The target is the anti-sigma factor antagonist from Actinocrispum wychmicini.

Target sequence: MVSDGEALLLRYRVAPDVDATIVHVTGEIDLSTSTTFADAMTHALAGRTSVVVVDLEDVTFMGSIGLGQLVKAHDRAARSQRFLRIADGTAAAHRAIEVSGLDQVLSVFATVDDAIAG

Starting antibody Fv, with heavy (HC) and light (LC) chains each numbered sequentially: VH: QVQLPESGPRLVKPSETLSLTCSVSGESINPGWTSVTWIRQHPGKGLEWIGNILYDGSTKYSPSLKTRLTISIDTSKNQFYLRLNSATAADTAVYYCARIGFKFEEDDDLGVFKWVWGQGTTVTVSS VL: DIVMTQSPLSLPVTPGEPASISCRSSQSLLNEYGINRLDWYLQKPGQSPQLLIYLASNRASGVPDRFSGSGSGTYFTLKISRVEAEDVGVYYCMQRKQPPYTFGQGTKVEIK

Here is the predicted structure of the unmutated complex.
């Protein structure tokens, strides 16, 4: 039973794959959903896999706070000698990452399968 | 302030391997935020892209150099390397590394995008 | 290879006056996401190149607002609204839509 429309604007699930952890994110990433996205990054990085894939293929909007949270997640991964990879096949997430210039330092892929392969 | 690779003239004989190092020193740009692009400038000419490398080791190479070129990283030393085998006189140039990275703003989780160029290393290929 | 052609190749300027440099590519630099993969660099005398504009119109950190970039597809323009003495050097456009990434020939800007 769900009665909170605000809680449905962003959701995520963490799934294992062979030697990777994948966090699938669906919805809009902005100030009002930033706590949920930060939680997603924390759970994605909680495991021990050398690769973490952030799947943004179903993200319909990505604001600057979401980009900042990706930056922090990348930093956490790098400090623990892990690789954070982004799958961003939607126009919204990809455009945000590209316009900010982050595609020059983040490992960005069109699909989750490509991000897993590396 | 990010400090740049050592510079100075370098003489290489034809058929030998050209080897250069780009090192990070000084400023606290997180190494995981660094990608490196190698560019060269032939005497009296414009700029030519050689290749780049992300911190995770993934590379892109200029097709004309690809068979002779290796760009690599040692993350434990924060050093980036360029090797160009079988040097010829056509490889005579000033070689630059350019580092791309983020510098975090204290009150903002989204940093600023920053390019930092090395001073350049002059390489002459001559017998 | 995508060929980048700059005009003019030499641009004498008077301080305080505007300046404009054009760059034409042999193929569209607009990618499938609607972003023009074109950057502008300045190499001041005796110095390494520095980034001025990325993705056609975005000023890099620390670049004065007198610099602006515009254009799309195959034709791009760098404008300096009021030239200052420190703006002398060689300006390059570069495409990074597809490898090999390629530069224009350069435009030498100097005080007349």
């Amino acid at each position: 039973m769900v009665s909170d429309g605000e809680a449905l604007l962003l959701r995520y699930r963490v799934a294992p794959d062979v030697d990777a952890t994948i966090v699938h994110v669906t919805g809009e990433i902005d100030l009002s959903t930033s706590t949920t996205f930060a939680d997603a990054m924390t759970h994605a990085l909680a495991g021990r896999t050398s690769v973490v894939v952030v799947d943004l293929e179903d993200v319909t909007f990505m604001g600057s706070i979401g980009l900042g949270q990706l930056v922090k997640a990348h930093d956490r991964a790098a400090r623990s000698q892990r690789f954070l990879r982004i799958a961003d096949g939607t126009a919204a997430a990809h455009r945000a990452i590209e316009v900010s210039g982050l595609d020059q330092v983040l490992s960005v892929f069109a699909t989750v399968d490509d991000a897993i392969a590396g | 302030q990010v400090q740049l690779p050592e510079s100075g003239p370098r003489l290489v004989k034809p058929s030998e391997t050209l080897s250069l190092t780009c090192s990070v020193s000084g400023e606290s740009i997180n190494p995981g935020w660094t990608s490196v692009t190698w560019i060269r400038q032939h005497p009296g000419k414009g700029l030519e892209w050689i290749g780049n490398i992300l911190y995770d080791g993934s590379t892109k190479y200029s097709p004309s150099l690809k068979t002779r070129l290796t760009i690599s990283i040692d993350t434990s030393k924060n050093q980036f390397y360029l090797r160009l085998n079988s040097a010829t006189a056509a490889d005579t140039a000033v070689y630059y590394c350019a580092r791309i990275g983020f510098k975090f703003e204290e009150d903002d989780d989204l940093g600023v995008f920053k390019w930092v160029w090395g001073q350049g290393t002059t390489v002459t290929v001559s017998s | 290879d995508i060929v980048m052609t700059q005009s003019p190749l030499s641009l004498p300027v008077t301080p305080g006056e505007p300046a404009s440099i054009s760059c034409r590519s042999s193929q569209s630099l607009l990618n499938e996401y609607g972003i023009n993969r074109l950057d502008w660099y300045l190499q001041k005398p005796g110095q390494s190149p520095q980034l001025l504009i990325y993705l056609a119109s975005n000023r890099a950190s620390g670049v004065p607002d007198r610099f602006s970039g515009s254009g799309s597809g195959t034709y791009f323009t760098l404008k300096i609204s009021r030239v200052e003495a420190e703006d002398v050097g060689v300006y390059y456009c570069m495409q990074r839509k597809q490898p090999p990434y390629t530069f224009g020939q350069g435009t030498k800007v100097e005080i007349k």

Every structure and every effect on binding described here comes from a computer prediction, not from an experiment.

Due to HC F104L and HC L110F, the predicted interaction is essentially undisturbed. Both changes sit in CDR-H3. Leu104 keeps phenylalanine's contact with target Val71 and adds Lys72, while Phe110, like the leucine before it, only grazes the target. The starting design remains the running best.

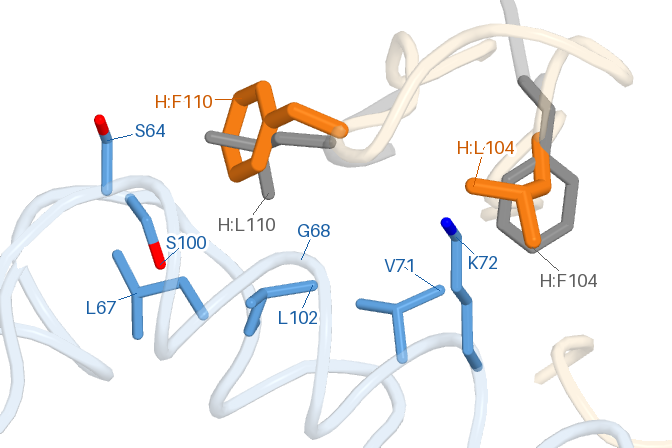
HC F104L and L110F near target Ser64, Val71 and Lys72, with old side chains in gray, new ones in orange and target residues in blue. Each close-up shows one of several predicted models, with close polar atoms joined by dashes; only those that persist from model to model count as bonds in the text.

When it comes to HC F104W, D108G and W115L, predicted binding gets better. HC Trp104 rests against target Gly68 as well as Val71, HC Gly108 brushes target Lys72, and HC Leu115 gives up a faint contact with target Gln104. Elsewhere, HC Phe102 gains target Gly101, while HC Trp33 loses some packing. No single change can take the credit, and all three carry forward.

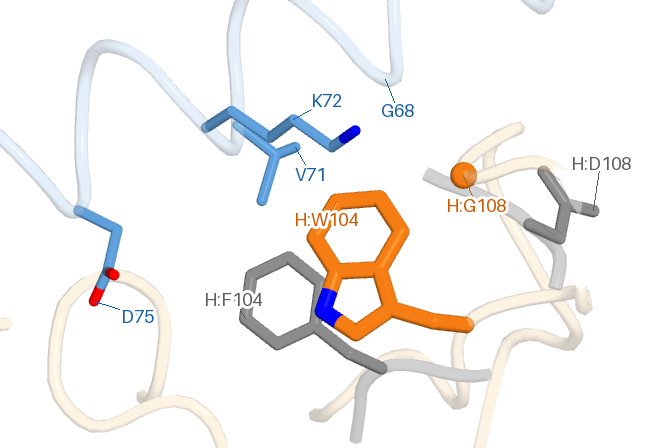
HC F104W and D108G beside target Gly68, Val71 and Lys72.

For HC D56N and S58E, the prediction is favorable. In CDR-H2, Asn56 stays against target Phe83 and trades a hydrogen bond to Ser107 for contact with His74. Where serine hardly reached the target, HC Glu58 takes over that hydrogen bond, lies against Phe83 and forms a salt bridge with Arg85. A long acidic side chain seems well suited to this basic spot. Both changes are kept.

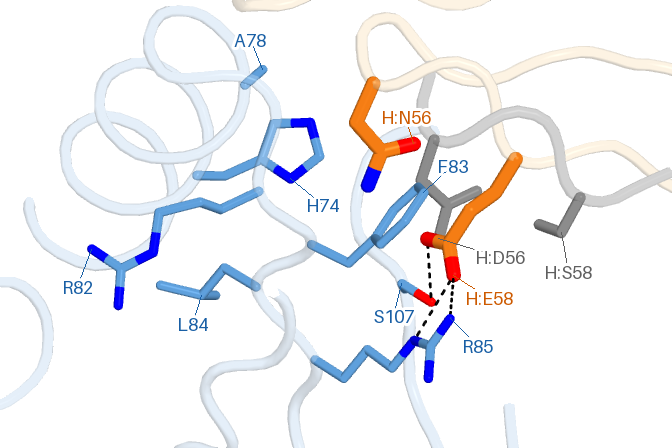
HC D56N and S58E with target His74, Phe83, Arg85 and Ser107.

Introducing HC L54H and LC Y33F sharply decreases predicted affinity. In the running best, HC Leu54 sits against target Val105 and Ser107, while LC Tyr33 leans on target His94 and hydrogen-bonds to Arg95 through its own backbone. The new design cannot be placed reliably on the target, so its contacts offer no explanation. Neither change is kept.

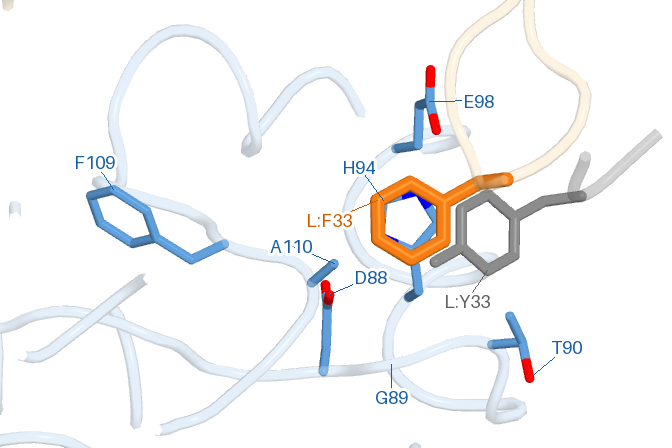
LC Y33F near target Thr90, His94 and Glu98.

Due to HC G32D and W33D, the modelled interaction is undermined. In CDR-H1, Asp32 gains a salt bridge with target Arg79 but also brings its negative charge close to target Asp75. HC Asp33 still touches target Val71, though with a much smaller side chain than tryptophan. Charge repulsion and the loss of the aromatic ring may outweigh the new bridge, and the running best stands.

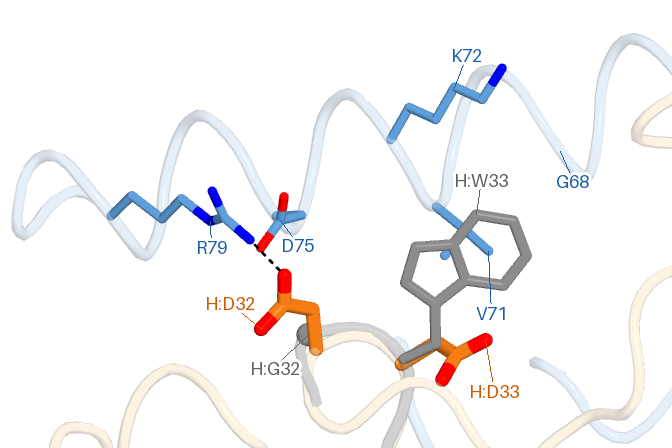
HC G32D and W33D facing target Val71, Asp75 and Arg79.

Now, when it comes to HC E58W and LC I35Y, predicted binding gets much worse. Tryptophan cannot reproduce the salt bridge from HC Glu58 to target Arg85, and tyrosine adds bulk where LC Ile35 fits against target Arg95 and Glu98. Either could matter, but with no trustworthy model of the complex these remain guesses. Both changes are dropped.

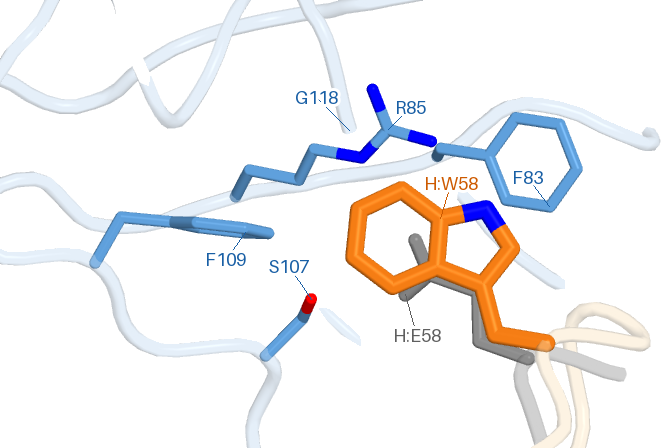
HC E58W, overlaid on the earlier design's pose, near target Phe83, Arg85 and Ser107.

For LC N31K and R96Q, the computed effect on binding is unfavorable. LC Lys31 replaces asparagine's hydrogen bond to target Glu98 with a salt bridge, and LC Gln96, in CDR-L3, gains a hydrogen bond to target Gln104. However, LC Arg37 loses both its packing and its salt bridge with Glu98. The lysine appears to displace an existing partner for that charge. The running best is unchanged.

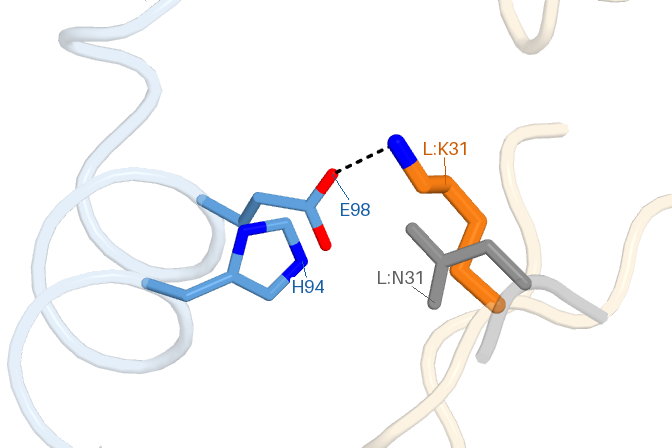
LC N31K beside target His94 and Glu98.

Introducing HC S35G and LC Y33A greatly lowers the expected affinity. HC Ser35 normally hydrogen-bonds to the backbone of target Gln104 and touches Val105, while LC Tyr33 rests on target His94. Trimming both side chains plausibly removes support at separate parts of the interface, although no dependable binding geometry emerges to confirm it. The design is set aside.

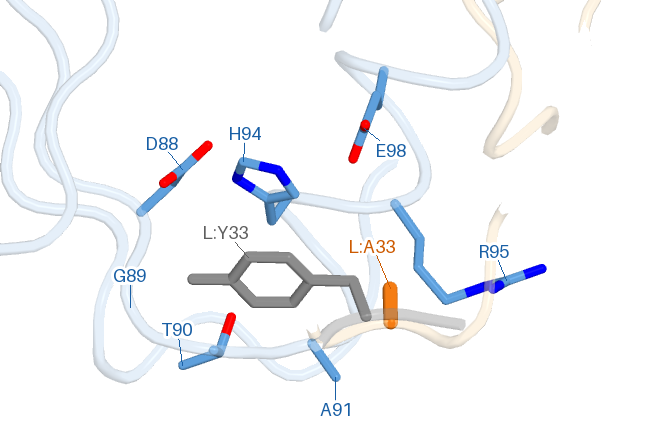
LC Y33A, overlaid on the earlier design's pose, near target Ala91, His94 and Arg95.

Due to HC T34S and W104L, the predicted interaction is reinforced. HC residue 34 only skims target Val105 either way. HC Leu104 touches target Gly68 and Lys72, whereas tryptophan in the running best holds only Lys72. Further along CDR-H3, Asp109 now meets target Ser64 and Leu110 forms a backbone-to-backbone hydrogen bond with it, while HC Trp33 gains packing against target Asp75. The smaller residue at 104 may help the loop settle, though the earlier design pairing it with L110F showed no gain. Both changes join the running best.

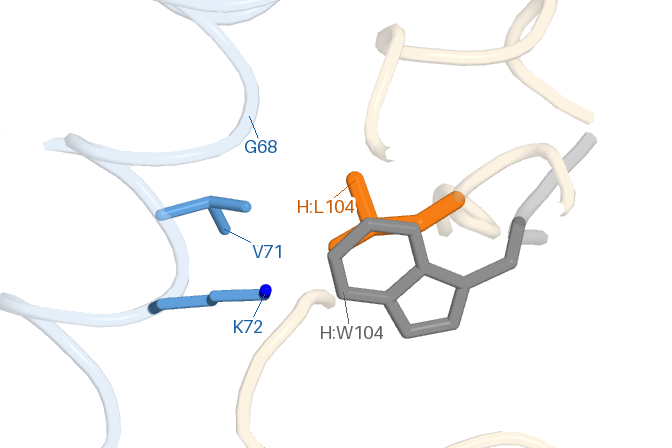
HC W104L against target Gly68, Val71 and Lys72.

With HC G108M and LC N31I, modelled binding gets worse. HC Met108 reaches target Lys72, but HC Leu104 loses both that residue and Gly68, suggesting competition for the same surface. Meanwhile, nonpolar LC Ile31 cannot make asparagine's hydrogen bond to target Glu98. New contacts elsewhere do not appear to compensate, and neither change stays.

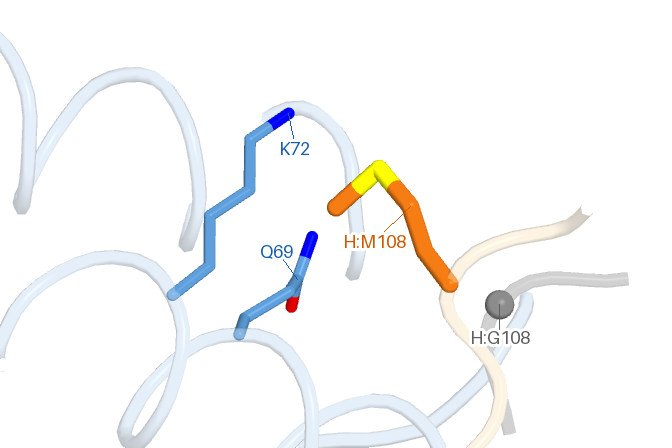
HC G108M near target Gln69 and Lys72.

For HC D109S and LC E32S, the predicted effect is favorable. HC Ser109 stays against target Ser64 but lacks aspartate's hydrogen bond to the Ile65 backbone. LC residue 32 has no lasting contact before or after. Each change removes a negative charge, which might help, but the contacts do not explain the gain. Both carry forward.

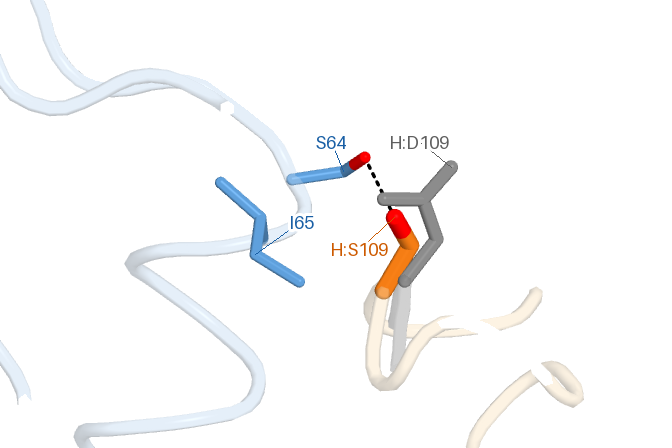
HC D109S beside target Ser64 and Ile65.

Introducing HC E58D and F102M decreases predicted affinity. HC Asp58 retains target Phe83 and Ser107 but loses the salt bridge to Arg85, probably because it is a carbon shorter than glutamate. HC Met102 keeps target Gly101, Leu102 and Val105 while letting go of Ser100. The hydrogen bond from HC Trp33 to target Asp75 also disappears. The running best stays as it is.

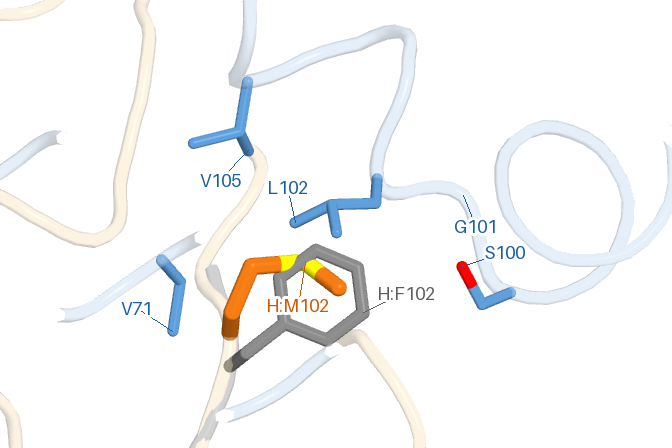
HC F102M among target Ser100, Gly101, Leu102 and Val105.

Due to HC F102Y and L104F, the computed interaction is weakened. HC Tyr102 hydrogen-bonds to the target backbone from Ser100 to Leu102, but gives up phenylalanine's packing against Gly101 and Val105. HC Phe104 spreads over target Gly68, Val71 and Lys72, while HC Trp33 loses its hold on Lys72 and Asp75. The larger side chains may be gaining contacts at the tryptophan's expense. Both changes are discarded.

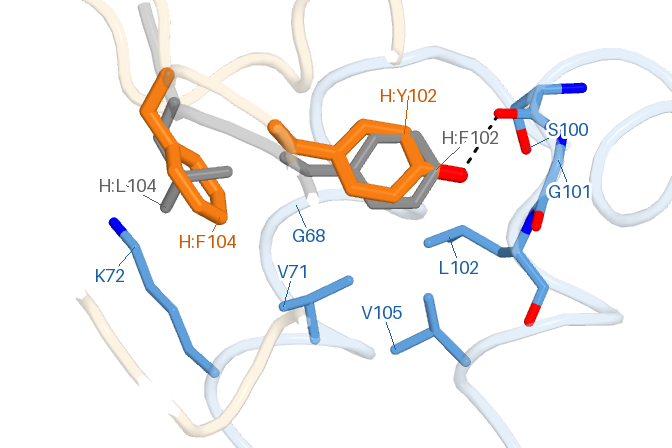
HC F102Y and L104F with target Gly68, Val71, Lys72, Ser100 and Leu102.

When it comes to HC L110T and LC Y54N, binding is predicted to get worse. HC Thr110 preserves the backbone hydrogen bond with target Ser64 and the contact with Leu67, but no longer reaches Gly68 or Leu102. Leucine's longer, nonpolar side chain probably suits this patch better. The LC framework change removes only a glancing contact with target Val99, though its share cannot be separated out. Neither is kept.

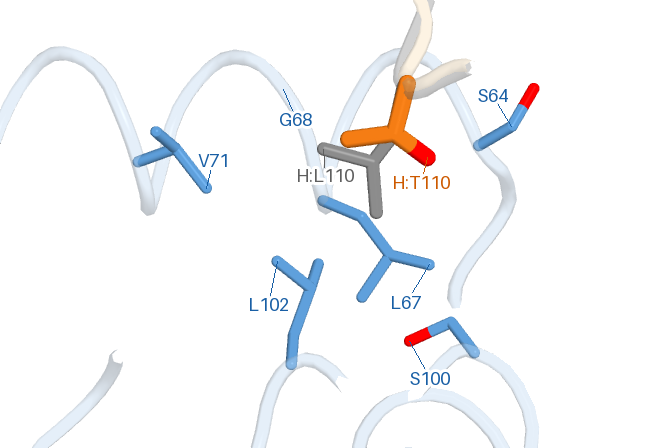
HC L110T near target Ser64, Leu67, Gly68 and Leu102.

For HC S35L and LC N31Y, the prediction is strongly unfavorable. HC Leu35 loses serine's hydrogen bond to the backbone of target Gln104, and LC Tyr31 loses asparagine's bond to target Glu98 without finding another steady partner. HC Trp33 also drops its bond to target Asp75. Both changed sites seem to suit small polar side chains, and the design is not adopted.

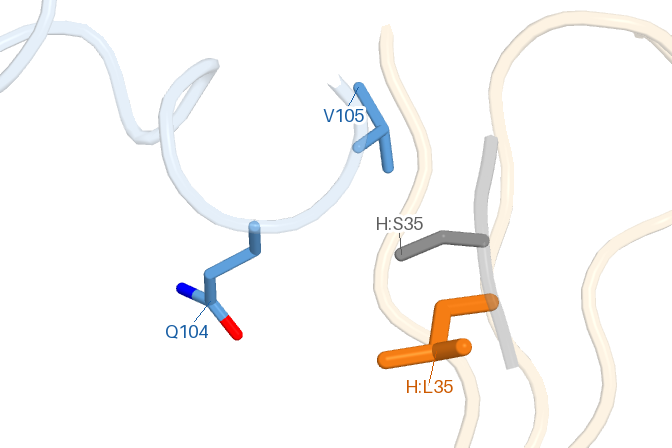
HC S35L beside target Gln104 and Val105.

The best design overall is the one reached with HC D109S and LC E32S. It also carries HC T34S, D56N, S58E, F104L, D108G and W115L. Its interface is confidently modelled, and it is predicted to bind far better than the starting antibody.

Final sequence: VH: QVQLPESGPRLVKPSETLSLTCSVSGESINPGWSSVTWIRQHPGKGLEWIGNILYNGETKYSPSLKTRLTISIDTSKNQFYLRLNSATAADTAVYYCARIGFKLEEDGSLGVFKLVWGQGTTVTVSS VL: DIVMTQSPLSLPVTPGEPASISCRSSQSLLNSYGINRLDWYLQKPGQSPQLLIYLASNRASGVPDRFSGSGSGTYFTLKISRVEAEDVGVYYCMQRKQPPYTFGQGTKVEIK

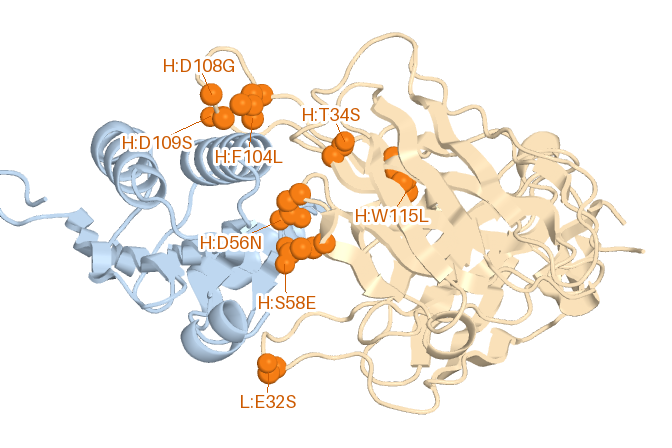
The final complex, with the target in pale blue, the binder in pale orange and side chains that differ from the start as orange spheres.

Against this target, the predictions favor nonpolar side chains over the helices: HC Phe102 on target Leu102 and Val105, HC Leu110 on target Leu67 and Gly68, and HC Trp33 on target Val71 and Lys72, with a hydrogen bond to Asp75. Leucine is enough at HC 104, alongside small residues at HC 108 and 109. HC Leu54, LC Tyr33 and LC Ile35 supply further packing that looks worth preserving.

Around that packing, the predictions favor polar groups with the reach to meet their partners. That means glutamate at HC 58 for target Arg85, serine at HC 35 for the target Gln104 backbone, and LC Asn31 and Arg37 for target Glu98, with the arginine also pairing with Asp103.

They disfavor an acid next to target Asp75, bulky replacements for the small hydrogen-bonding residues, and new contacts that displace established ones. Because every design combines changes, these preferences for individual positions remain inferences.